# Mutating a minibinder against a Bifidobacterium TetR-type regulator

The target is a TetR-type transcriptional regulator from Bifidobacterium.

Target sequence: MAKKNPEQTGQTIRNIKEAFWKLYEEKPIEKISVKQITDLAGYNRATFYLYFSSVRDVRDQIVDDLIAQRDAMLNESMRDGKLAITPELTDVPMTLFRYGKVLLGPHGDPKFVERAEESVWPYIQPILFPDTPDIDDISDPQERRRLELLKRFYLSGILGLFRAALNNPDLINPTEIGRFMSEELLPRIVPQDASTDTGAGTGAGESQTSKPNERAESTRA

Starting minibinder: MRERIREAIERLQEAARQLLEIAESKGYDPDFIRFLRDLLDLFEFLKERLDDGEDSDHIQIILFIFYFFSPDLSPFFDPRIRFLS

Predicted structure:
């Protein structure tokens, strides 16, 4: 019977997480059993249930660990306003990439996918929809629903490109996604500039700029 | 504005170069190494587009997307860095 001291407890937890992840890289979580994990890790089922309530609980704890590691590294990498990559922190980005690849992949975690979408949306919404800077301030239910539909459409499509690149890097890579967004996607969904808005302002009845003054970029900086 | 965006791209390039150098010397996962090289190519492309007069809003959206969907870079940049203001 294995001894239950803090060092052995921590190692047992890590070994179970590692065994789970090796299986999860190969197949969906629905096809992973406690027995498969314990056989691989070298423990019995009773030991597994001391630390985890289910196979999904193992994944949930790994995701929590990843978020904690990311947060700790974020706080340390910006020392004195400068980027600092230290030897102790160099493995974290690779770990985040490997785990994120699986979590965002076809057998991934829908909750993790939703988190990724929710994280980026506040930064792109004001650019895509400058007249509606905060969805929580929209009182019209039909307009809130319209924005929600657009959010889901754009984020799902773009994330789908990233998932394809992660699964098939020989066929689609980040450079090709960026080029596609720059040359094809964004010109069709983001207004070009104030001159386009001024042209659309034919209802203003003035050849002068429709917008008051300095909102226009002075020289296209 | 354009200068701030260019500076943000250069910070991302520097992070990716440092990671790539370490990843190559330690023999990290080839997929990770390839991804970093592709990001460096992307960032150079974006600087080119910015210099050629592409709408800075488009460049910003691309940067936010890659920053949040490329989790290996998120520890090095606060997403609330205001390169617009």
């Amino acid at each position: 019977m294995a001894k239950k001291n803090p060092e052995q407890t921590g190692q047992t937890i890590r070994n179970i997480k590692e065994a789970f992840w090796k299986l999860y890289e190969e197949k969906p979580i629905e096809k992973i059993s406690v027995k498969q994990i314990t056989d691989l890790a070298g423990y019995n089922r009773a030991t597994f249930y001391l630390y985890f309530s289910s196979v999904r609980d193992v994944r949930d704890q790994i995701v929590d660990d990843l978020i904690a590691q990311r947060d700790a590294m974020l706080n340390e990498s910006m020392r004195d306003g400068k980027l600092a990559i230290t030897p102790e922190l160099t493995d974290v980005p690779m770990t985040l990439f490997r785990y994120g690849k699986v979590l965002l992949g076809p057998h991934g975690d829908p909750k993790f996918v939703e988190r990724a979408e929710e994280s980026v949306w506040p930064y792109i919404q004001p650019i895509l929809f400058p007249d509606t800077p905060d969805i929580d301030d929209i009182s019209d239910p039909q307009e809130r629903r319209r924005l929600e539909l657009l959010k889901r459409f754009y984020l799902s499509g773009i994330l789908g490109l990233f998932r394809a690149a992660l699964n098939n890097p020989d066929l689609i890579n980040p450079t090709e996604i960026g080029r596609f967004m720059s040359e094809e996607l964004l010109p069709r969904i983001v207004p070009q500039d104030a001159s386009t808005d001024t042209g659309a302002g034919t209802g203003a009845g003035e050849s002068q700029t429709s917008k008051p003054n300095e909102r226009a970029e002075s020289t296209r900086a | 504005m354009r200068e701030r965006i260019r500076e943000a791209i250069e910070r991302l390039q520097e992070a990716a170069r440092q990671l790539l150098e370490i990843a190559e010397s330690k023999g990290y996962d080839p997929d990770f190494i390839r991804f970093l090289r592709d990001l460096l190519d992307l960032f150079e492309f974006l600087k080119e587009r910015l210099d050629d007069g592409e709408d800075s809003d488009h460049i910003q959206i691309i940067l936010f997307i890659f920053y949040f969907f490329s989790p290996d870079l998120s520890p090095f940049f606060d997403p609330r860095i205001r390169f617009l203001s």

Every structure and outcome here comes from comparing computed models, and none was measured.

## Aromatic side chains of helices 2 and 3

The first mutant combined F32Y and F64Y. In helix 2 of the binder, Phe32 lay against the target's Pro93, Met94 and Phe97; in helix 3, Phe64 met the target's Tyr123, Ile124 and Ile127. Its predicted affinity was higher than that of the starting design, making it the running best. Tyr32 kept the same partners, while Tyr64 let go of Ile127. Tyrosine preserves the ring and adds a hydroxyl, which may suit the edge of a hydrophobic patch, but neither mutation could be credited alone.

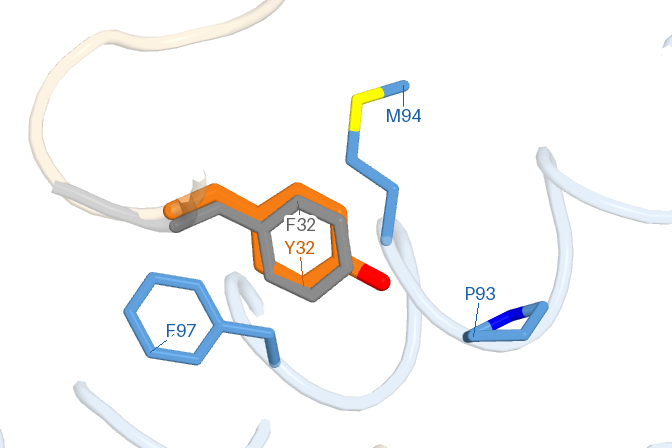
F32Y beside the target's Pro93, Met94 and Phe97, with the old side chain in gray, the new one in orange and target residues in blue. In every panel, a dashed line is a polar contact in that particular model; the discussion ignores those that don't recur across predictions.

Y28D, F35M and R82K came next. The binder's loop residue Tyr28 had hydrogen-bonded to the target's Thr90 and Asp91, Phe35 in helix 2 had touched the target's Phe97 and Pro174, and Arg82 had no lasting partner. The predicted grip on the target neither tightened nor loosened, so the running best stayed. Asp28 lost the hydrogen bonds and Met35 kept only Phe97, but a new salt bridge from the binder's Lys26 to Asp91 may have compensated.

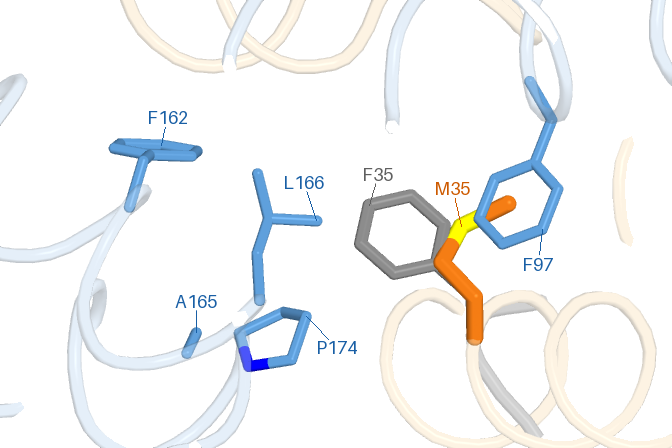
F35M near the target's Phe97, Phe162 and Pro174.

Another mutant carried K26R, F68S and P75E. Lys26 in helix 1 had only grazed the target, Phe68 in helix 3 had covered the target's Ser119, Val120 and Tyr123, and Pro75 in the loop had nestled against its Arg70, Met73 and Leu96. With these mutations, the binder likely ranked far below the running best, and they were dropped. All three new side chains made polar contacts, including a salt bridge from Glu75 to Arg70. These probably could not repay the loss of the Phe68 ring and of proline's rigidity.

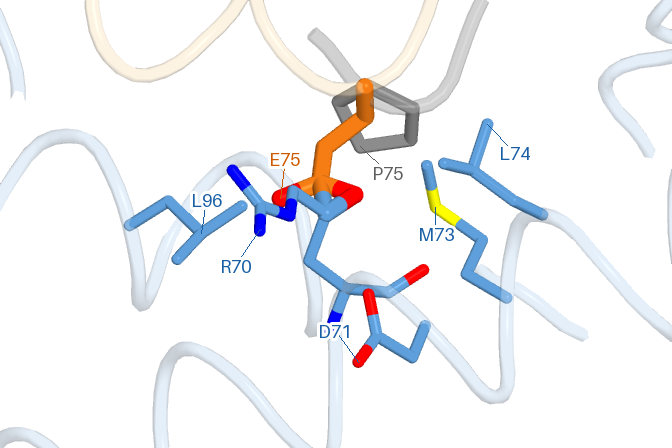
P75E among the target's Arg70, Met73 and Leu96.

## The faces of the three helices

I61R was paired with R82K. Ile61 in helix 3 had sat among the target's Ile124, Ile127, Leu128 and Leu186, while the binder's Arg82 was unengaged. The mutant was likely to bind about as well as the running best and was not kept. The binder shifted, and Arg61 hydrogen-bonded to the backbone of Ile127 and reached the target's Val190. Arginine's long stem may supply some hydrophobic contact while its charge stays near the surface.

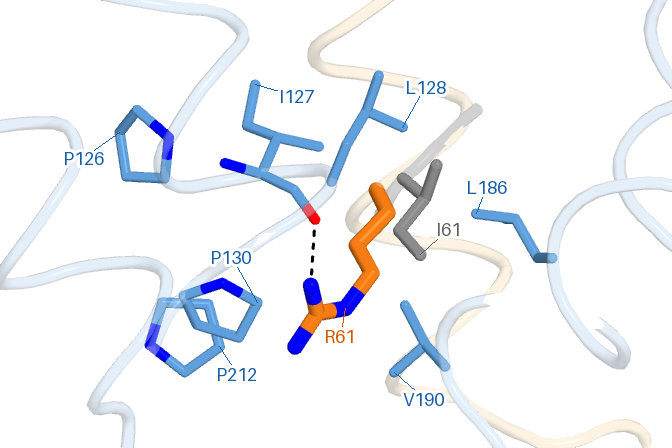
I61R near the target's Ile127, Leu186 and Val190, with the old binder overlaid on the new pose.

Q18S and L42K changed Gln18 in helix 1, which touched the target's Ile85, and Leu42 in helix 2, which touched its Thr175 and Gly178 and made a backbone hydrogen bond with Thr175. Once they were introduced, the modelled interaction weakened greatly, and both were discarded. Ser18 still reached Ile85, but Lys42 met only the target's Pro174. A charge may fit poorly against this uncharged patch, although shortening residue 18 could also have mattered.

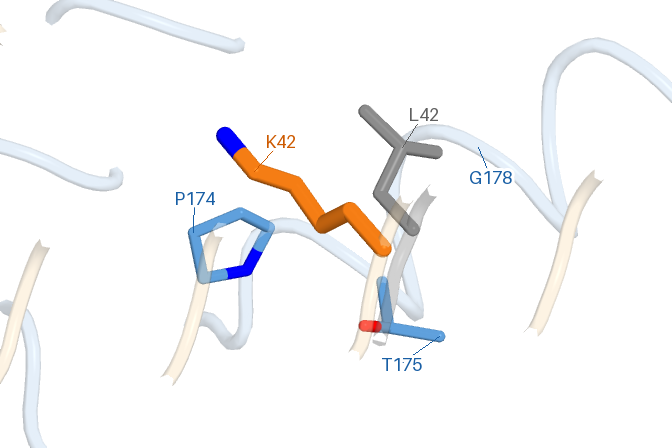
L42K beside the target's Pro174, Thr175 and Gly178.

The next pair was I22E and F69L. Ile22 in helix 1 had rested on the target's Thr90, and Phe69 in helix 3 had filled a pocket lined by the target's Ala116, Glu117, Val120, Ile158, Leu159 and Phe162. Predicted affinity fell far below that of the running best, which was retained. The binder moved, Glu22 found no lasting partner and Leu69 touched only Val120. Leucine was plausibly too small for the pocket, with the loss at position 22 adding to the cost.

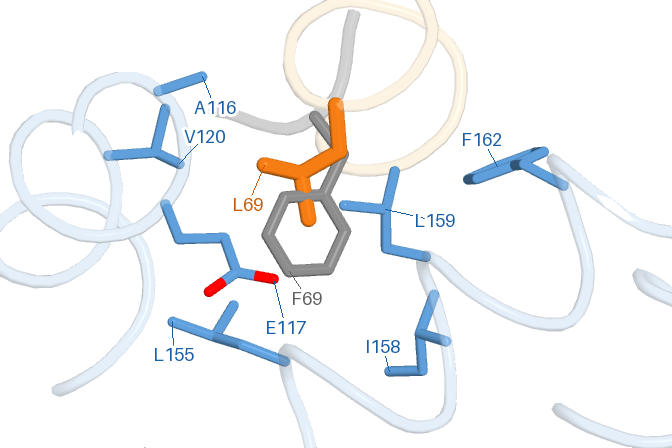
F69L in the pocket formed by the target's Val120, Ile158, Leu159 and Phe162.

F69Y altered the same pocket residue, together with R49K and E54Q, where the binder's Arg49 and Glu54 had each hydrogen-bonded to the target's Ser182. The computed grip was essentially unchanged, and nothing was carried forward. Tyr69 still met the target's Ile158, Leu159 and Phe162, suggesting that an aromatic ring preserved the important part of the fit. The binder's Lys49 formed a salt bridge with the target's Glu183, and Gln54 bonded to the backbone of Ser182.

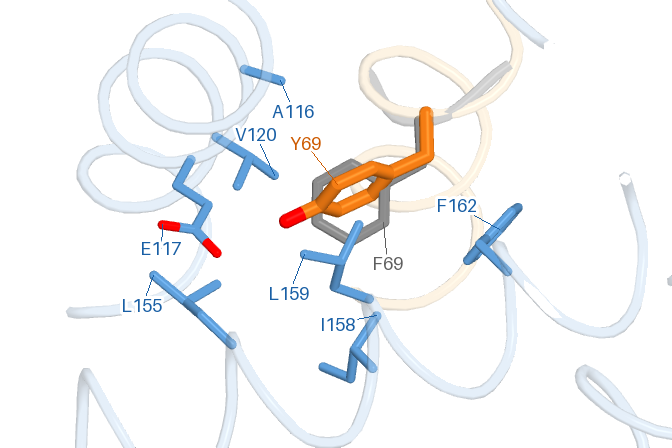
F69Y near the target's Ile158, Leu159 and Phe162.

## The C-terminal loop and the helices beside it

L42Q, P75I and F76I were tried together. The binder's Leu42 had touched the target's Thr175 and Gly178, Pro75 had met its Arg70, Met73 and Leu96, and Phe76 had spanned its Met73, Ser77, Leu83, Ile85 and Pro93. The mutant likely ranked below the running best and was set aside. Ile75 gained hydrophobic neighbours but lost the backbone hydrogen bond with Ser77, Ile76 reached only Leu83, and Gln42 merely brushed the target. Looser packing at 42 and 76 may have outweighed the gain at 75.

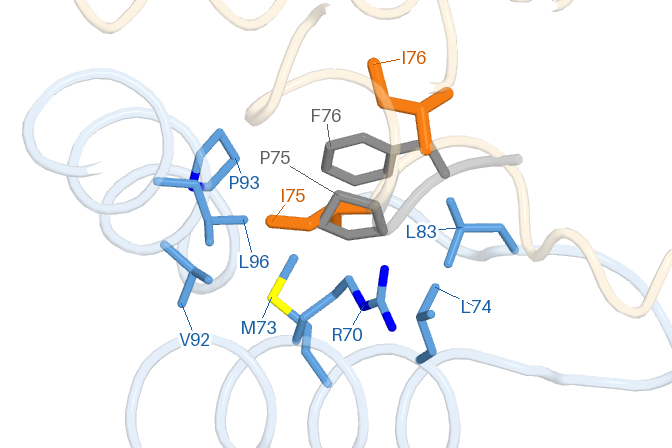
P75I and F76I near the target's Met73, Leu83, Pro93 and Leu96.

D38Q and P79F followed. Asp38 in helix 2 had touched the target's Asn173 and Pro174 and made a backbone hydrogen bond with Thr175; the binder's Pro79 had leaned on the target's Tyr123. The mutant was expected to bind about as avidly as the running best, which stayed in place. Gln38 kept the packing without the hydrogen bond, and Phe79 had no lasting partner, so neither lost contact seemed essential.

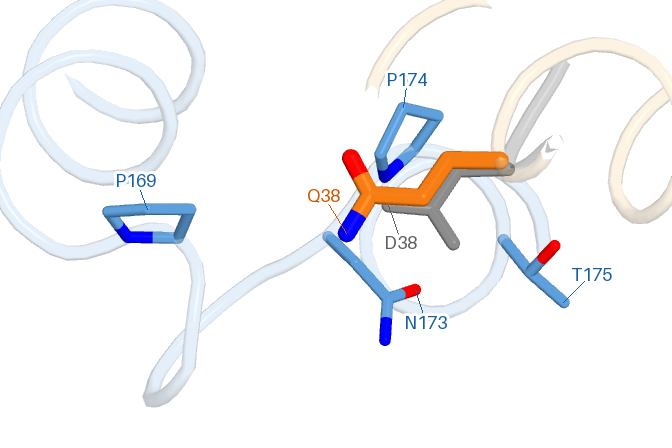
D38Q beside the target's Asn173, Pro174 and Thr175.

L19F and F76Y enlarged Leu19 in helix 1, which touched the target's Ile85, Thr90 and Pro93, and the binder's Phe76, which shared that surface. With both introduced, the predicted interaction persisted unaltered, and neither was adopted. Phe19 kept the same partners, whereas Tyr76 held only Pro93. The contacts did not explain why that loss cost so little.

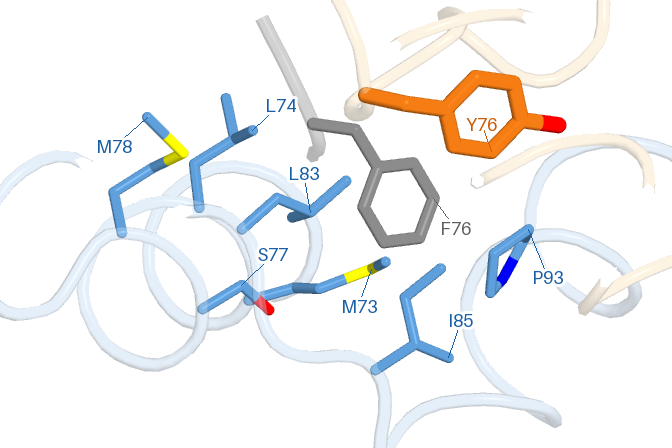
F76Y near the target's Met73, Leu83, Ile85 and Pro93.

L19F returned with I61A and F68Y. Besides the binder's Leu19, these changed Ile61, in the cluster around the target's Ile124 and Leu186, and Phe68, over its Ser119, Val120 and Tyr123. Predicted affinity was lower than that of the running best, so the mutant was dropped. Phe19 added the target's Met73, but Ala61 reached only Ile127 and Tyr68 lost Tyr123. Since L19F had been tolerated before, helix 3 was the likelier cause: alanine leaves a gap that the longer arginine could partly cover.

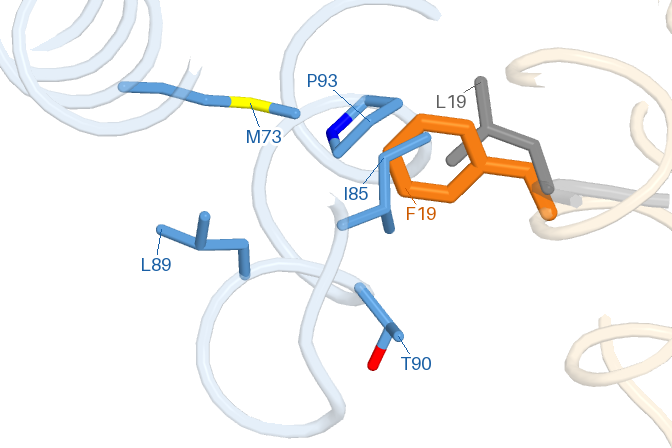
L19F among the target's Met73, Ile85, Thr90 and Pro93.

D31E, Y67E and P79V came together. Asp31 in helix 2 had formed a salt bridge with the target's Lys101, Tyr67 in helix 3 had grazed its Arg70, and Pro79 had touched its Tyr123. The modelled grip neither tightened nor loosened, leaving the running best unchanged. The binder's Glu31 preserved the charge and the bridge, while Glu67 and Val79 made no lasting contact, probably giving up little.

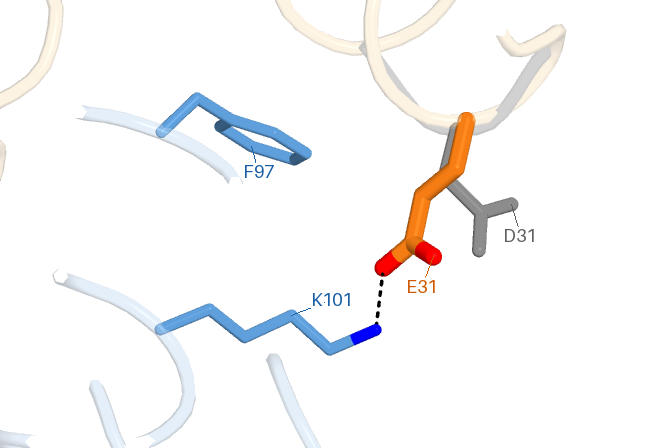
D31E beside the target's Phe97 and Lys101.

The next mutant held I65L, P79E and R80F. Ile65 in helix 3 had touched the target's Ile158 and Met181, and the binder's Pro79 and Arg80 had lain near the target's Tyr123. It likely ranked alongside the running best and was not kept. Leu65 also reached the target's Phe162, Glu79 met its Lys82, and Phe80 had no lasting partner. Any benefit from leucine's different branching was apparently small or offset in the loop.

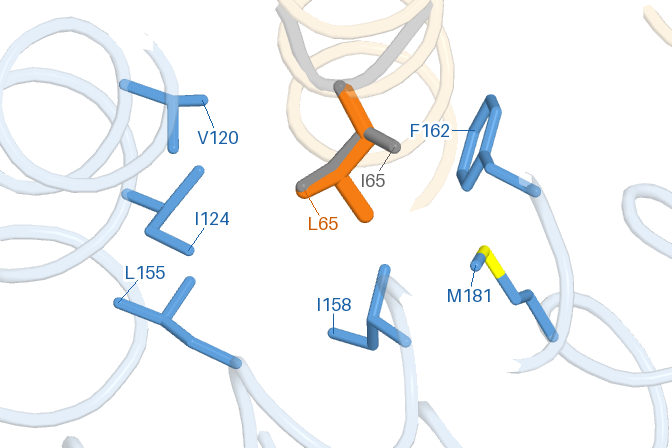
I65L near the target's Ile158, Phe162 and Met181.

## The surface around the target's Phe162 and Pro174

F35K and F69M removed two binder rings: Phe35, between the target's Phe97 and Pro174, and Phe69, in the pocket by its Phe162. The mutant was likely to bind far less avidly than the running best and was discarded. Lys35 kept only Phe97, and Met69 only the target's Leu159 and Phe162. As with leucine, a nonaromatic side chain seemed to underfill the pocket, although the new charge at 35 may have shared the blame.

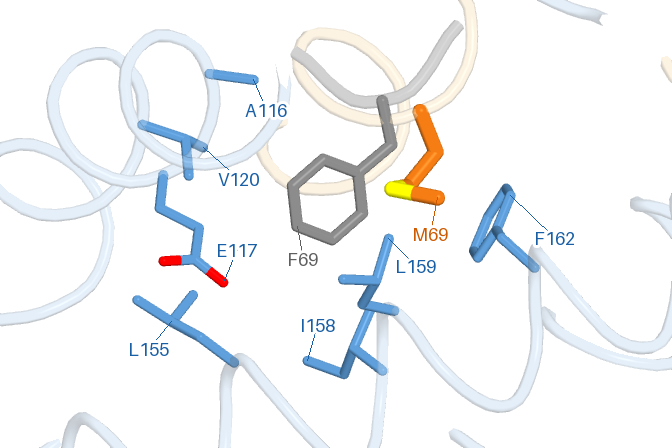
F69M near the target's Val120, Leu159 and Phe162.

D38F and H58E changed the binder's Asp38, beside the target's Asn173 to Thr175, and His58 in helix 3, against its Leu186, Pro187 and Val190. Once they were introduced, the predicted interaction weakened sharply, and neither was retained. Phe38 met the target's Ala165 and Pro174, Glu58 kept only Leu186, and the salt bridge from the binder's Arg34 to the target's Asp170 disappeared. Glutamine at 38 had lost the Thr175 bond without harm, so ring bulk there, or charge on the hydrophobic patch at 58, was a likelier cause.

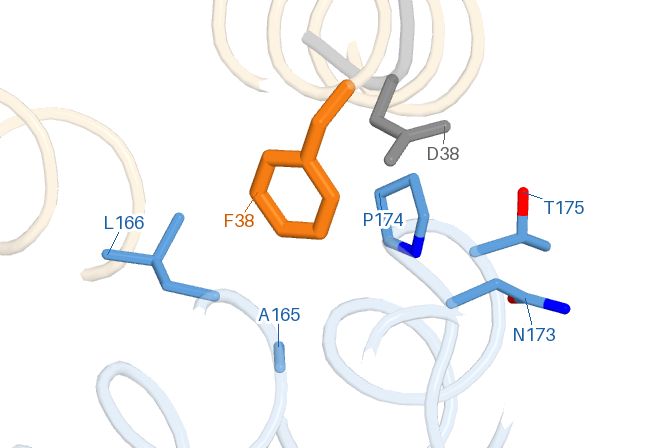
D38F near the target's Ala165, Asn173, Pro174 and Thr175.

L39Y, I65L and D72M were then combined. Leu39 in helix 2 had touched the target's Pro174, Ile65 its Ile158 and Met181, and the loop residue Asp72 its Pro93 and Phe97. Predicted affinity was higher, and this mutant became the running best. Tyr39 only skimmed Pro174, Leu65 again added the target's Phe162, and Met72 lay against Phe97. The binder's Arg11 and Gln18 also gained hydrogen bonds to the target's backbone. Removing a charge from a hydrophobic surface at 72 was a plausible benefit, but no mutant isolated it.

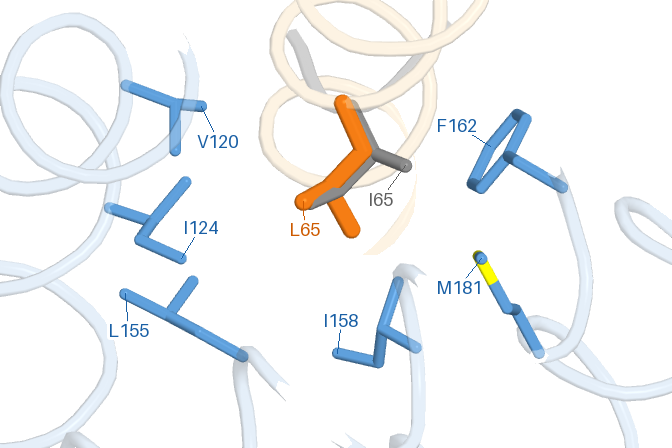
I65L among the target's Val120, Ile158, Phe162 and Met181.

## The patches around the target's Tyr123 and Ile85

On this new background, F68Q and D78Y changed the binder's Phe68, over the target's Ser119, Val120 and Tyr123, and its loop residue Asp78, against the target's Leu74 and Met78. The computed grip loosened greatly, and the running best stood. Gln68 lost Tyr123, while Tyr78 left its old partners and only grazed Tyr123. Every replacement of Phe68 had lost that contact, suggesting it mattered, though none was tested alone.

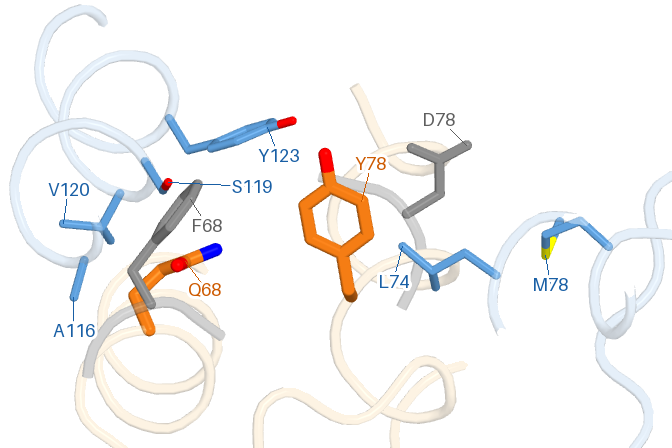
F68Q and D78Y near the target's Leu74, Met78, Val120 and Tyr123.

Q18L was paired with F76Q. The binder's Gln18 now hydrogen-bonded to the backbone of the target's Leu83 and Ile85, and Phe76 covered the adjoining hydrophobic patch. The mutant likely ranked far below the running best and was dropped. Leu18 still touched Ile85, but its side chain could not hydrogen-bond, and Gln76 made only faint contact. Losing both the polar anchor and the ring probably loosened this region.

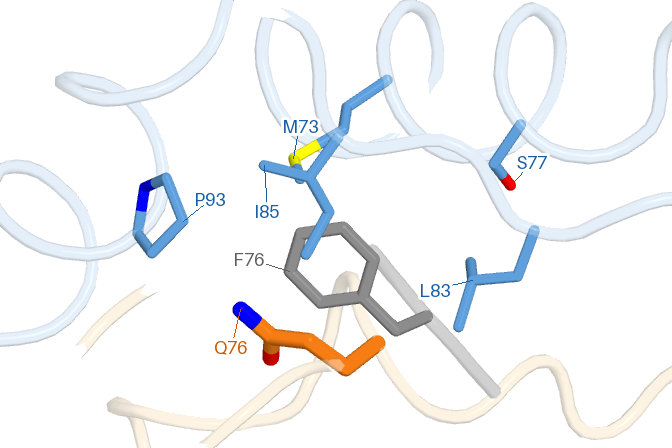
F76Q near the target's Met73, Leu83, Ile85 and Pro93.

## What this target wants from a binder

The best design overall carried F32Y, L39Y, F64Y, I65L and D72M. It had a confidently modelled interface and was predicted to bind far better than the start.

Final sequence: MRERIREAIERLQEAARQLLEIAESKGYDPDYIRFLRDYLDLFEFLKERLDDGEDSDHIQIILYLFYFFSPMLSPFFDPRIRFLS

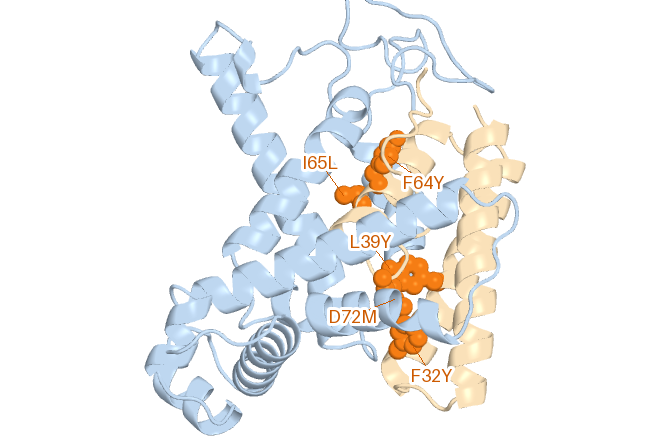
The final complex, with the target in pale blue, the binder in pale orange and the side chains that differ from the start as orange spheres.

Because mutations came in groups, preferences at single positions remain inferences. The predictions favor a hydrophobic face on binder helix 3: phenylalanine or tyrosine at 69 for the pocket by the target's Ile158 and Phe162, phenylalanine at 68 by the target's Tyr123, tyrosine at 64, leucine or isoleucine at 65, and a side chain larger than alanine at 61.

Elsewhere on the binder, they favor tyrosine at 32, an uncharged hydrophobic residue at 35 and perhaps methionine at 72, all around the target's Phe97. They also favor keeping Ile22, Leu42, His58, Pro75 and a ring at 76. Useful polar positions appear to be Gln18, facing the target's backbone, and an acidic residue at 31, facing its Lys101. Binder positions 79 and 82 look permissive.

The predictions weigh against removing the rings at 68, 69 and 76, placing a bulky ring at 38, and introducing charges at 22, 35, 42 or 58. In these models, new hydrogen bonds and salt bridges did not reliably make up for lost hydrophobic packing.